A binder for the NadR/Ttd14 AAA domain-containing protein from Aquimarina faces a mixed surface. Aromatic and aliphatic side chains lie among charged and amide groups, so covering the greasy parts risks taking water away from polar neighbours. The structures and binding outcomes described here all come from computation, and none has been measured.

Target sequence: MPKRYIITGAPGTGKTSLIQALQANGHSCFSEISRKIILEQQQIKSNKTPWGDLPGFANLVYLQTLKELQLPLQENSYVDRGLPDIIAYLKAKSYPIPEYLSDFPFKTHYASTVFLMPPWEEIYINDPQRPQSFIEAQCIHKHLIEVYQNFNFTIEIAPKTTLTKRVDFIQSFI

Starting minibinder, which serves as the first lead: GLSERARDMRFFYLDFFPELEDLREAMRSQRENGPNDPAFLELVEYLRDEGQLGEFMPPEDIAAQEAAEAEAQ

Computed backbone of the complex, before any changes:
């Protein structure tokens, strides 16, 4: 039976390039949901964005994710971030976790293996706020680990290496 | 640097819009359609000063630039 494999990671971890490489190799991928929601909320002048009403934004992510999870799978697929990611952001900003997220049966919808892209310091070398940006990425990375472990996922941290070798790493688990 | 709110905004913009053209599109969308937010204006100025946005300007900066150019004529 085909499964949804979550690929996640903090900003600047090369997740976007990895998803693009998997798509170019012919793999089925589900795009990151939050971008579309953010743009839609801007269009209607809503504050339900990550930097505004984060709990309200999380609810919109949840509702959109439910629609995606009802789609039939024809093959194993990669998901650009999973629903548990929004819990990590809520925790990072010290919001309570609503029951509809904490009680959600993630493992009935996602493969047990999650691929986590680690932050590496070299990625931040040209960022004008490099020390703070790296600290922020490490913070989210730790929250992602905590959340996925709490829901009994098996976390596989991708090696800090070339894009081709990271693709090979992920493929070795499928 | 950035205020806490502008830093949060920067973090999420870069996280969800990691490609430059996607970032510019999202920031244009905020400028043209989104709610007014002083932190957004702070972020635009910061990213522009760092050379990340080029010709991106908020509407109030455009009006100020045009007035300054008219006085210089």
């Amino acid at each position: 039976m085909p499964k949804r494999y979550i690929i996640t990671g903090a900003p600047g971890t090369g997740k976007t390039s990895l998803i693009q490489a998997l798509q170019a190799n012919g793999h089925s991928c589900f795009s990151e949901i939050s971008r579309k929601i953010i743009l839609e909320q801007q269009q209607i002048k809503s504050n339900k964005t990550p930097w505004g009403d984060l709990p309200g934004f999380a609810n919109l992510v949840y509702l959109q994710t439910l629609k995606e999870l009802q789609l039939p799978l024809q093959e194993n697929s990669y998901v650009d971030r999973g629903l548990p990611d929004i819990i990590a952001y809520l925790k990072a900003k010290s919001y309570p976790i609503p029951e509809y997220l904490s009680d959600f049966p993630f493992k009935t919808h996602y493969a047990s293996t999650v691929f986590l892209m680690p932050p590496w310091e070299e990625i931040y070398i040209n960022d004008p706020q490099r020390p703070q940006s790296f600290i922020e990425a490490q913070c989210i990375h730790k929250h992602l680990i905590e959340v996925y472990q709490n829901f009994n996922f098996t976390i596989e941290i991708a090696p800090k290496t070339t894009l081709t070798k990271r693709v090979d790493f992920i493929q070795s688990f499928i | 640097g950035l205020s806490e709110r502008a830093r949060d905004m920067r973090f999420f913009y870069l996280d969800f819009f990691p490609e430059l053209e996607d970032l510019r599109e999202a920031m244009r969308s905020q400028r043209e359609n989104g709610p007014n937010d002083p932190a957004f204006l702070e972020l635009v100025e910061y990213l522009r000063d760092e050379g990340q946005l080029g010709e991106f300007m908020p509407p109030e900066d455009i009006a100020a630039q045009e007035a300054a150019e008219a006085e210089a004529q």

The first candidate combines R10E, E21D and A72E, and scores far below the starting design. Binder Arg10, in helix 1, forms a salt bridge with target Asp127 and a hydrogen bond to Ser133, while the other two positions make no steady contact. Placing an acid near Asp127 is the likeliest problem, but the variant has no reliable pose in which to check this.

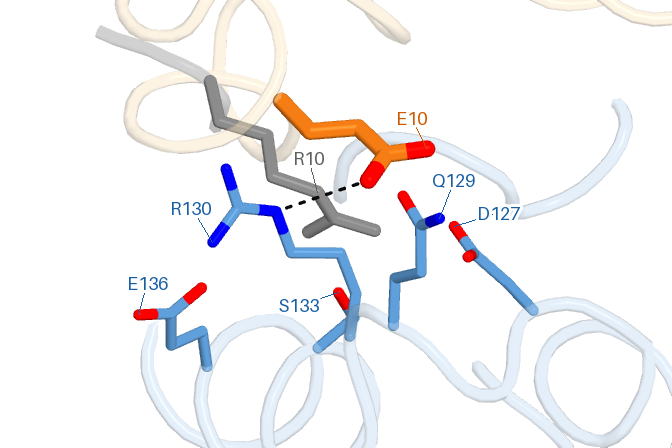
R10E near target Asp127 and Ser133, with the old side chain in gray, the new one in orange and target residues in blue. Only one of the repeated predictions is pictured each time, with dashes for its possible hydrogen bonds; the text follows the consensus of the predictions, so the two can differ.

With L2T, M9I and N33S, the modelled interaction gets much weaker. In the current lead, Leu2 grazes target Gln129, Met9 rests on target Trp51, and Asn33 in helix 2 lies against target Gln43 while its backbone hydrogen-bonds to Lys45. A branched isoleucine or a shorter serine could disturb that fit, though the blame cannot be divided.

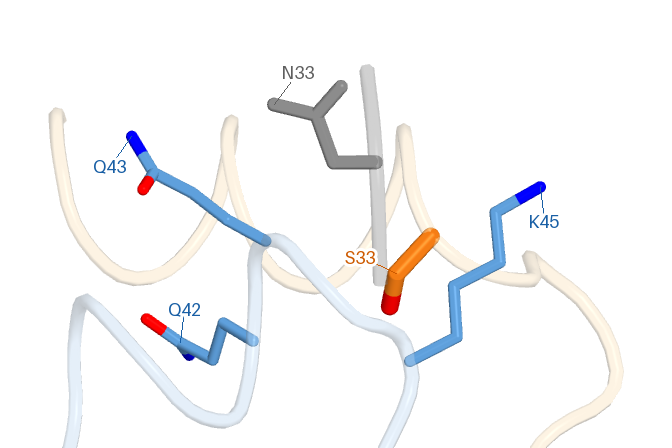
N33S beside target Gln42, Gln43 and Lys45.

Y13W, F17L and P35E together score below the lead. Binder Trp13 keeps the contact with target Trp51 but lacks tyrosine's hydrogen bond to Gln42. In the loop after helix 1, Phe17 spans target Arg35, Ile38 and Leu39, whereas leucine reaches only Ile38. Binder Glu35 gives up proline's contact with target Lys45. The pose also shifts, breaking binder Arg10's polar links and the bond from Phe16's backbone to target Arg35, so the cost is probably spread around.

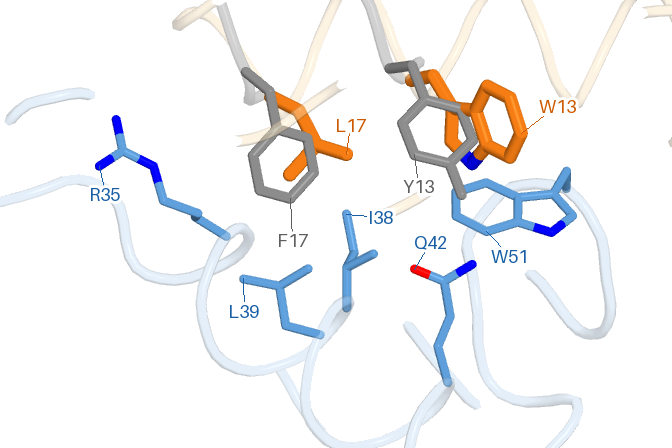
F17L and Y13W with target Arg35, Ile38, Leu39, Gln42 and Trp51.

Next come M9I, F16Y and S29L, which score far below the lead. Binder Phe16, at the end of helix 1, nestles among target Glu32, Ser34, Ile38 and Pro50, where an added hydroxyl may not fit. Leucine also cannot reproduce binder Ser29's hydrogen bond to target Gln42, and M9I is present again. No dependable pose emerges to separate these possibilities.

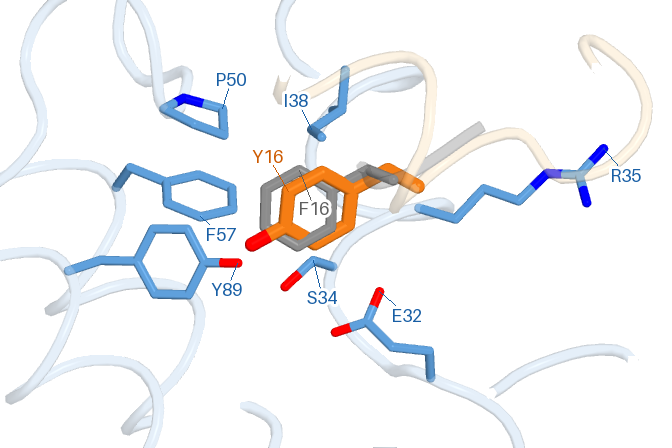
F16Y among target Glu32, Ser34, Ile38 and Pro50.

F12I, Y13V and D15Y make the modelled interaction weaker. Binder Asp15, in helix 1, pairs with target Arg81 and hydrogen-bonds to Tyr89. Tyrosine lies against both and bonds to Arg81 through its backbone, but supplies no charge. Binder Ile12 loses phenylalanine's contact with target Trp51, while Val13 keeps Trp51 and loses Gln42. As the pose moves, binder Arg10 trades target Asp127 and Ser133 for Glu136. The missing carboxylate and smaller side chain at 12 are plausible causes.

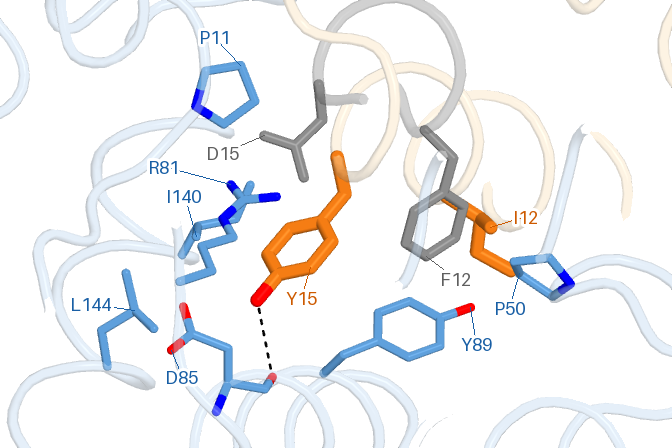
D15Y and F12I near target Pro50, Arg81, Tyr89 and Ile140.

The candidate carrying L2R, R5Q and E19Q scores far below the lead. Binder Arg5 donates a hydrogen bond to the backbone of target Trp51, while binder Leu2 and Glu19 only skim the surface. The variant cannot be placed with confidence, and these modest contacts do not explain so large a drop.

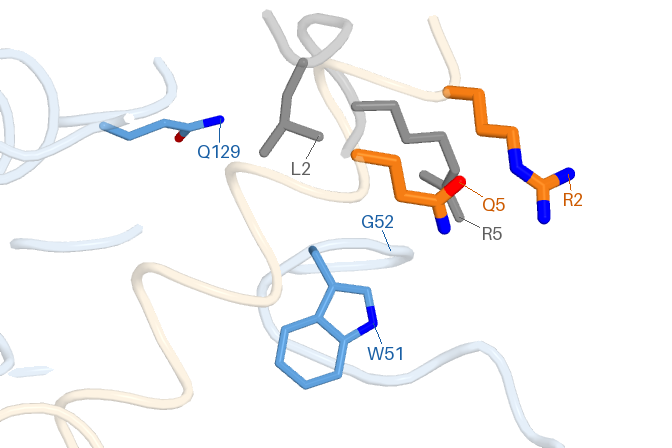
R5Q and L2R with target Trp51, Gly52 and Gln129.

R7M alone makes the modelled interaction much weaker. Arg7, in binder helix 1, lies against target Gln132 and Glu136. Methionine offers a long chain without a charge, which suggests that positive charge or polarity matters beside this acidic patch.

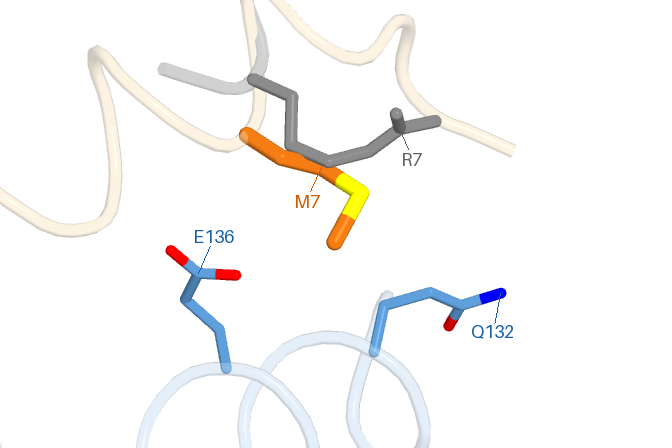
R7M next to target Gln132 and Glu136.

F11Y scores far below the lead as well. The binder's Phe11 ring sits among target Pro11, Tyr89, Glu136 and Ile140. Tyrosine adds only a hydroxyl, so the site presumably lacks the room for it or a partner to repay its loss of water.

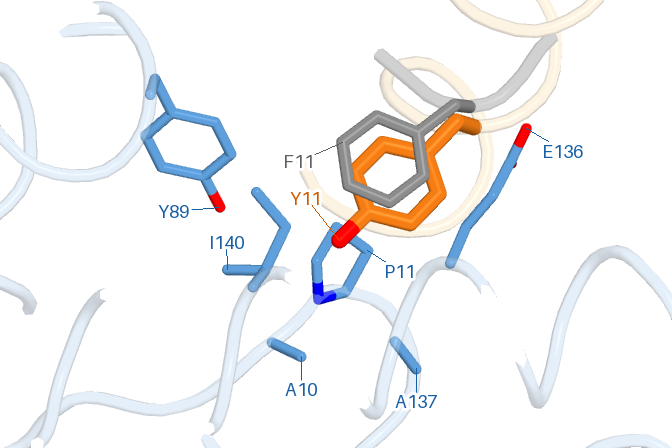
F11Y among target Pro11, Tyr89, Glu136 and Ile140.

When F16L, E32K and N33L are combined, the modelled interaction gets much weaker. Leucine replaces the broad ring of binder Phe16, and Asn33 loses its amide beside target Gln43. Binder Glu32 only brushes target Lys45, but a lysine there could be repelled. Any of these may contribute.

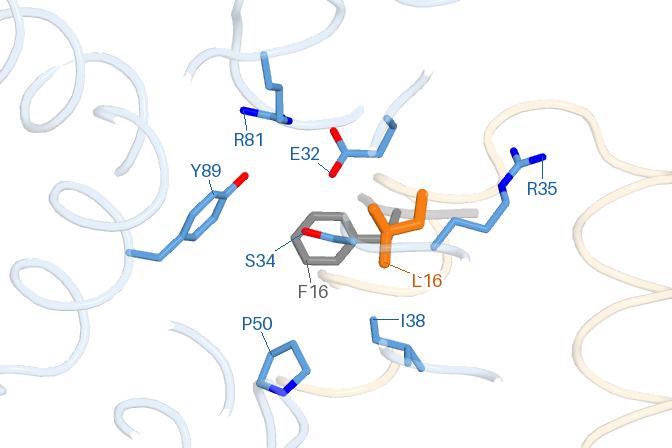
F16L with target Glu32, Ser34, Ile38 and Pro50.

The single substitution M9W scores far below the lead. Binder Met9 lies against target Trp51, and its flexible chain can mould itself to that ring. A rigid, bulky indole probably cannot, although no trustworthy pose is available to show a clash.

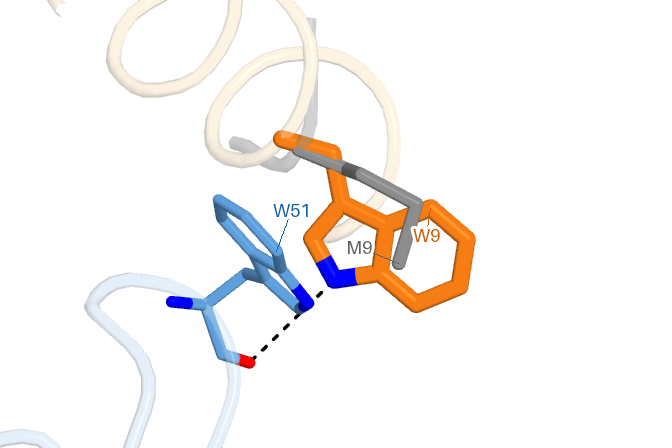
M9W beside target Trp51.

R10D leaves the modelled interaction much weaker. This isolates a charge reversal at binder position 10, where a short acid replaces the partner of target Asp127 and Ser133. Repulsion and the loss of arginine's bonds are both reasonable explanations.

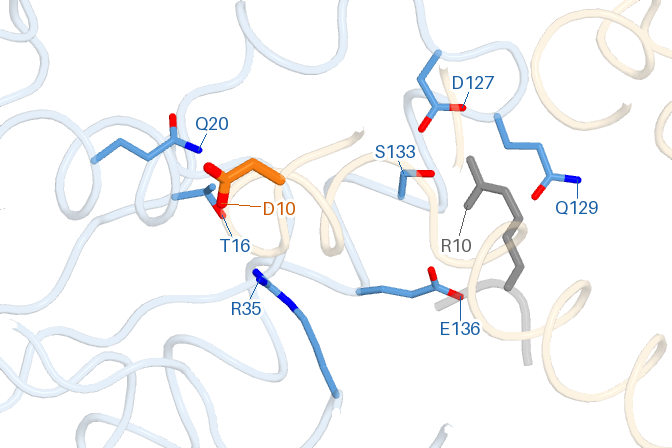
R10D laid onto the lead's pose, with target Asp127, Gln129, Ser133 and Glu136.

With F17I, the candidate scores far below the lead. Isoleucine is still hydrophobic, but it branches close to the backbone and lacks the flat face that binder Phe17 spreads over target Arg35, Ile38 and Leu39. Taken with the earlier leucine variant, this suggests that reach and shape matter here.

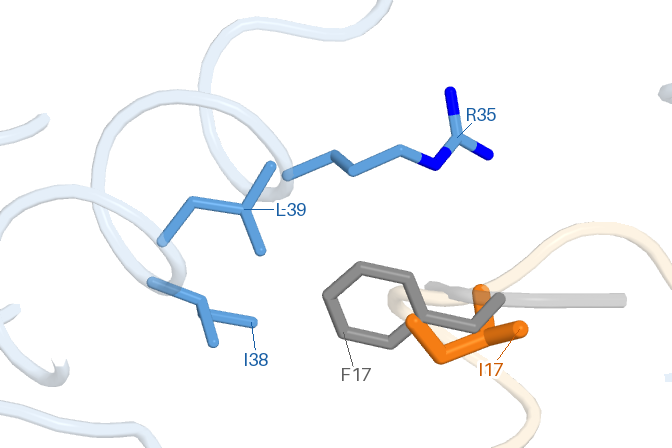
F17I against target Arg35, Ile38 and Leu39.

F16K, P35E and E50Y make the modelled interaction much weaker. Lysine would bring a charge into the partly nonpolar site of binder Phe16, making it the main suspect. However, binder Pro35, which touches target Lys45, changes too, as does Glu50, which barely reaches target Pro128.

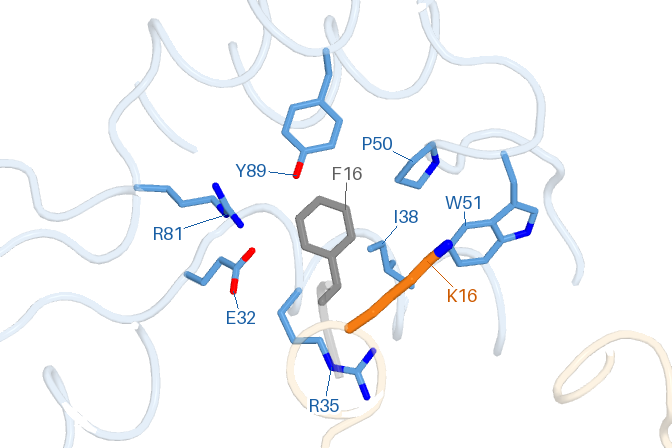
F16K among target Glu32, Arg35, Ile38 and Pro50.

R10S scores far below the lead. Serine is neutral, so repulsion from target Asp127 cannot be the whole story at this binder position. Arginine's length, charge and hydrogen bonding appear to be useful in themselves.

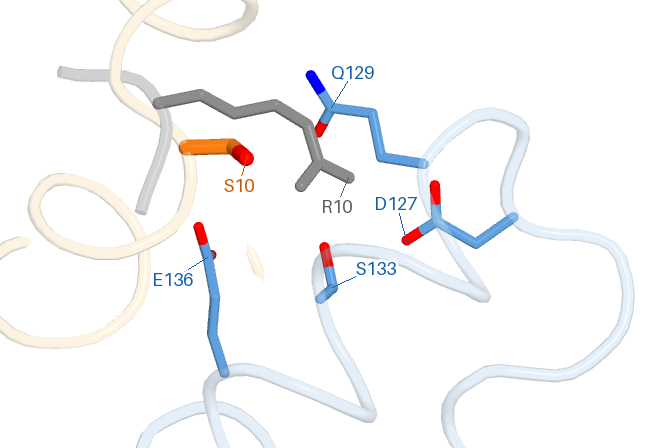
R10S near target Asp127, Gln129, Ser133 and Glu136.

S29D scores far above the lead and is carried forward. Ser29, in binder helix 2, hydrogen-bonds to target Gln42, whereas aspartate merely grazes Leu39. The bonds from binder Arg5 to target Trp51 and from binder Gln30 to target Gln42 also disappear. These contacts do not account for the gain, though longer-range attraction to basic target residues such as Arg35 or Lys45 is conceivable.

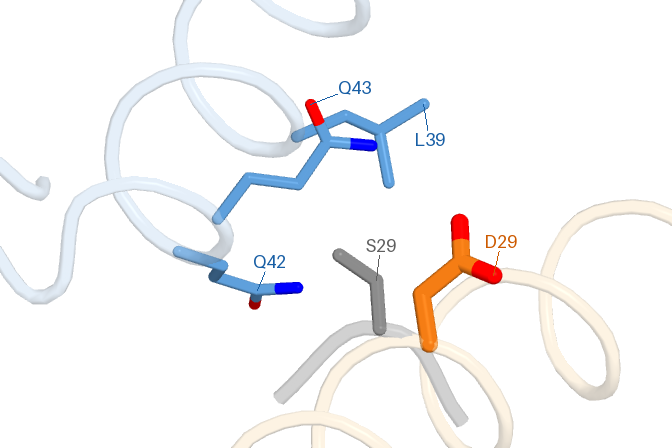
S29D beside target Leu39, Gln42 and Gln43.

Adding Y13L, G34F and E55Q makes the modelled interaction stronger than that of the current lead, and all three are kept. Binder Leu13 stays against target Trp51 without tyrosine's bond to Gln42, so that bond seems dispensable here. In the loop after helix 2, Phe34 settles on target Gln42 and Lys45, where glycine had no lasting contact. Binder position 55 has no steady partner before or after. Elsewhere, binder Arg5 regains its bond to target Trp51, and Asp8 and Glu25 gain packing against target Lys93 and Leu39 respectively. Binder Phe11 and Asn33 lose touch with target Tyr89 and Gln43 respectively. The added surface of Phe34 is an appealing explanation, but it is never tested alone.

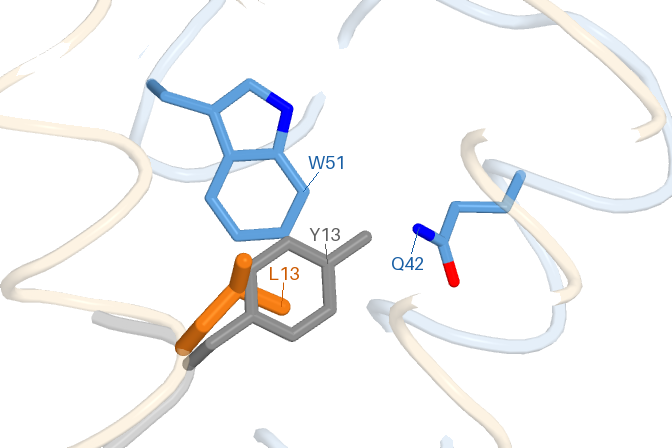
Y13L with target Gln42 and Trp51.

The best design overall therefore carries Y13L, S29D, G34F and E55Q. It scores far above the start, and its interface is predicted with confidence.

Final sequence: GLSERARDMRFFLLDFFPELEDLREAMRDQRENFPNDPAFLELVEYLRDEGQLGQFMPPEDIAAQEAAEAEAQ

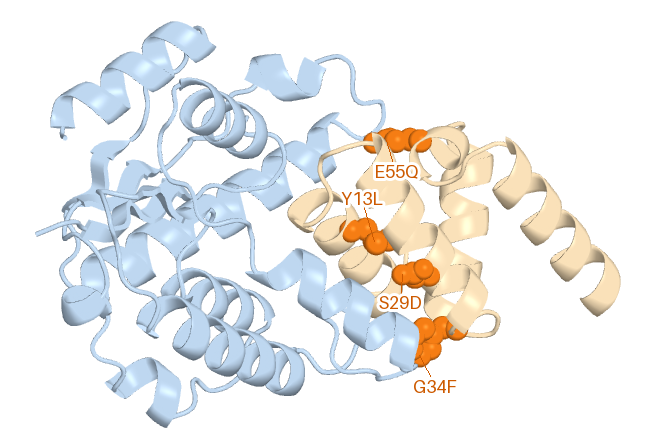
The whole final complex, with the target in pale blue, the binder in pale orange and the side chains that differ from the start as orange spheres.

The predictions favor a binder built around helix 1 and the loop after it. Phenylalanine is preferred at binder position 11, against target Pro11 and Ile140, and at 17, across target Arg35, Ile38 and Leu39. Combined substitutions give less direct support to binder Phe12 and Phe16 around target Pro50, and to binder Asp15 opposite target Arg81. Target Trp51 is well served by a flexible methionine at binder position 9 and accepts leucine at 13.

Around that core, the predictions favor arginine at binder positions 7 and 10, even though in the final model Arg7 has no steady contact and Arg10 bonds to target Gln129 instead. They also favor aspartate at 29, which ends up against target Gln42 and hydrogen-bonded to Gln43, and possibly an aromatic ring at 34. The changes to avoid in the binder are removing either arginine, adding a hydroxyl at 11, putting tryptophan at 9, and trading the ring at 17 for a branched aliphatic chain.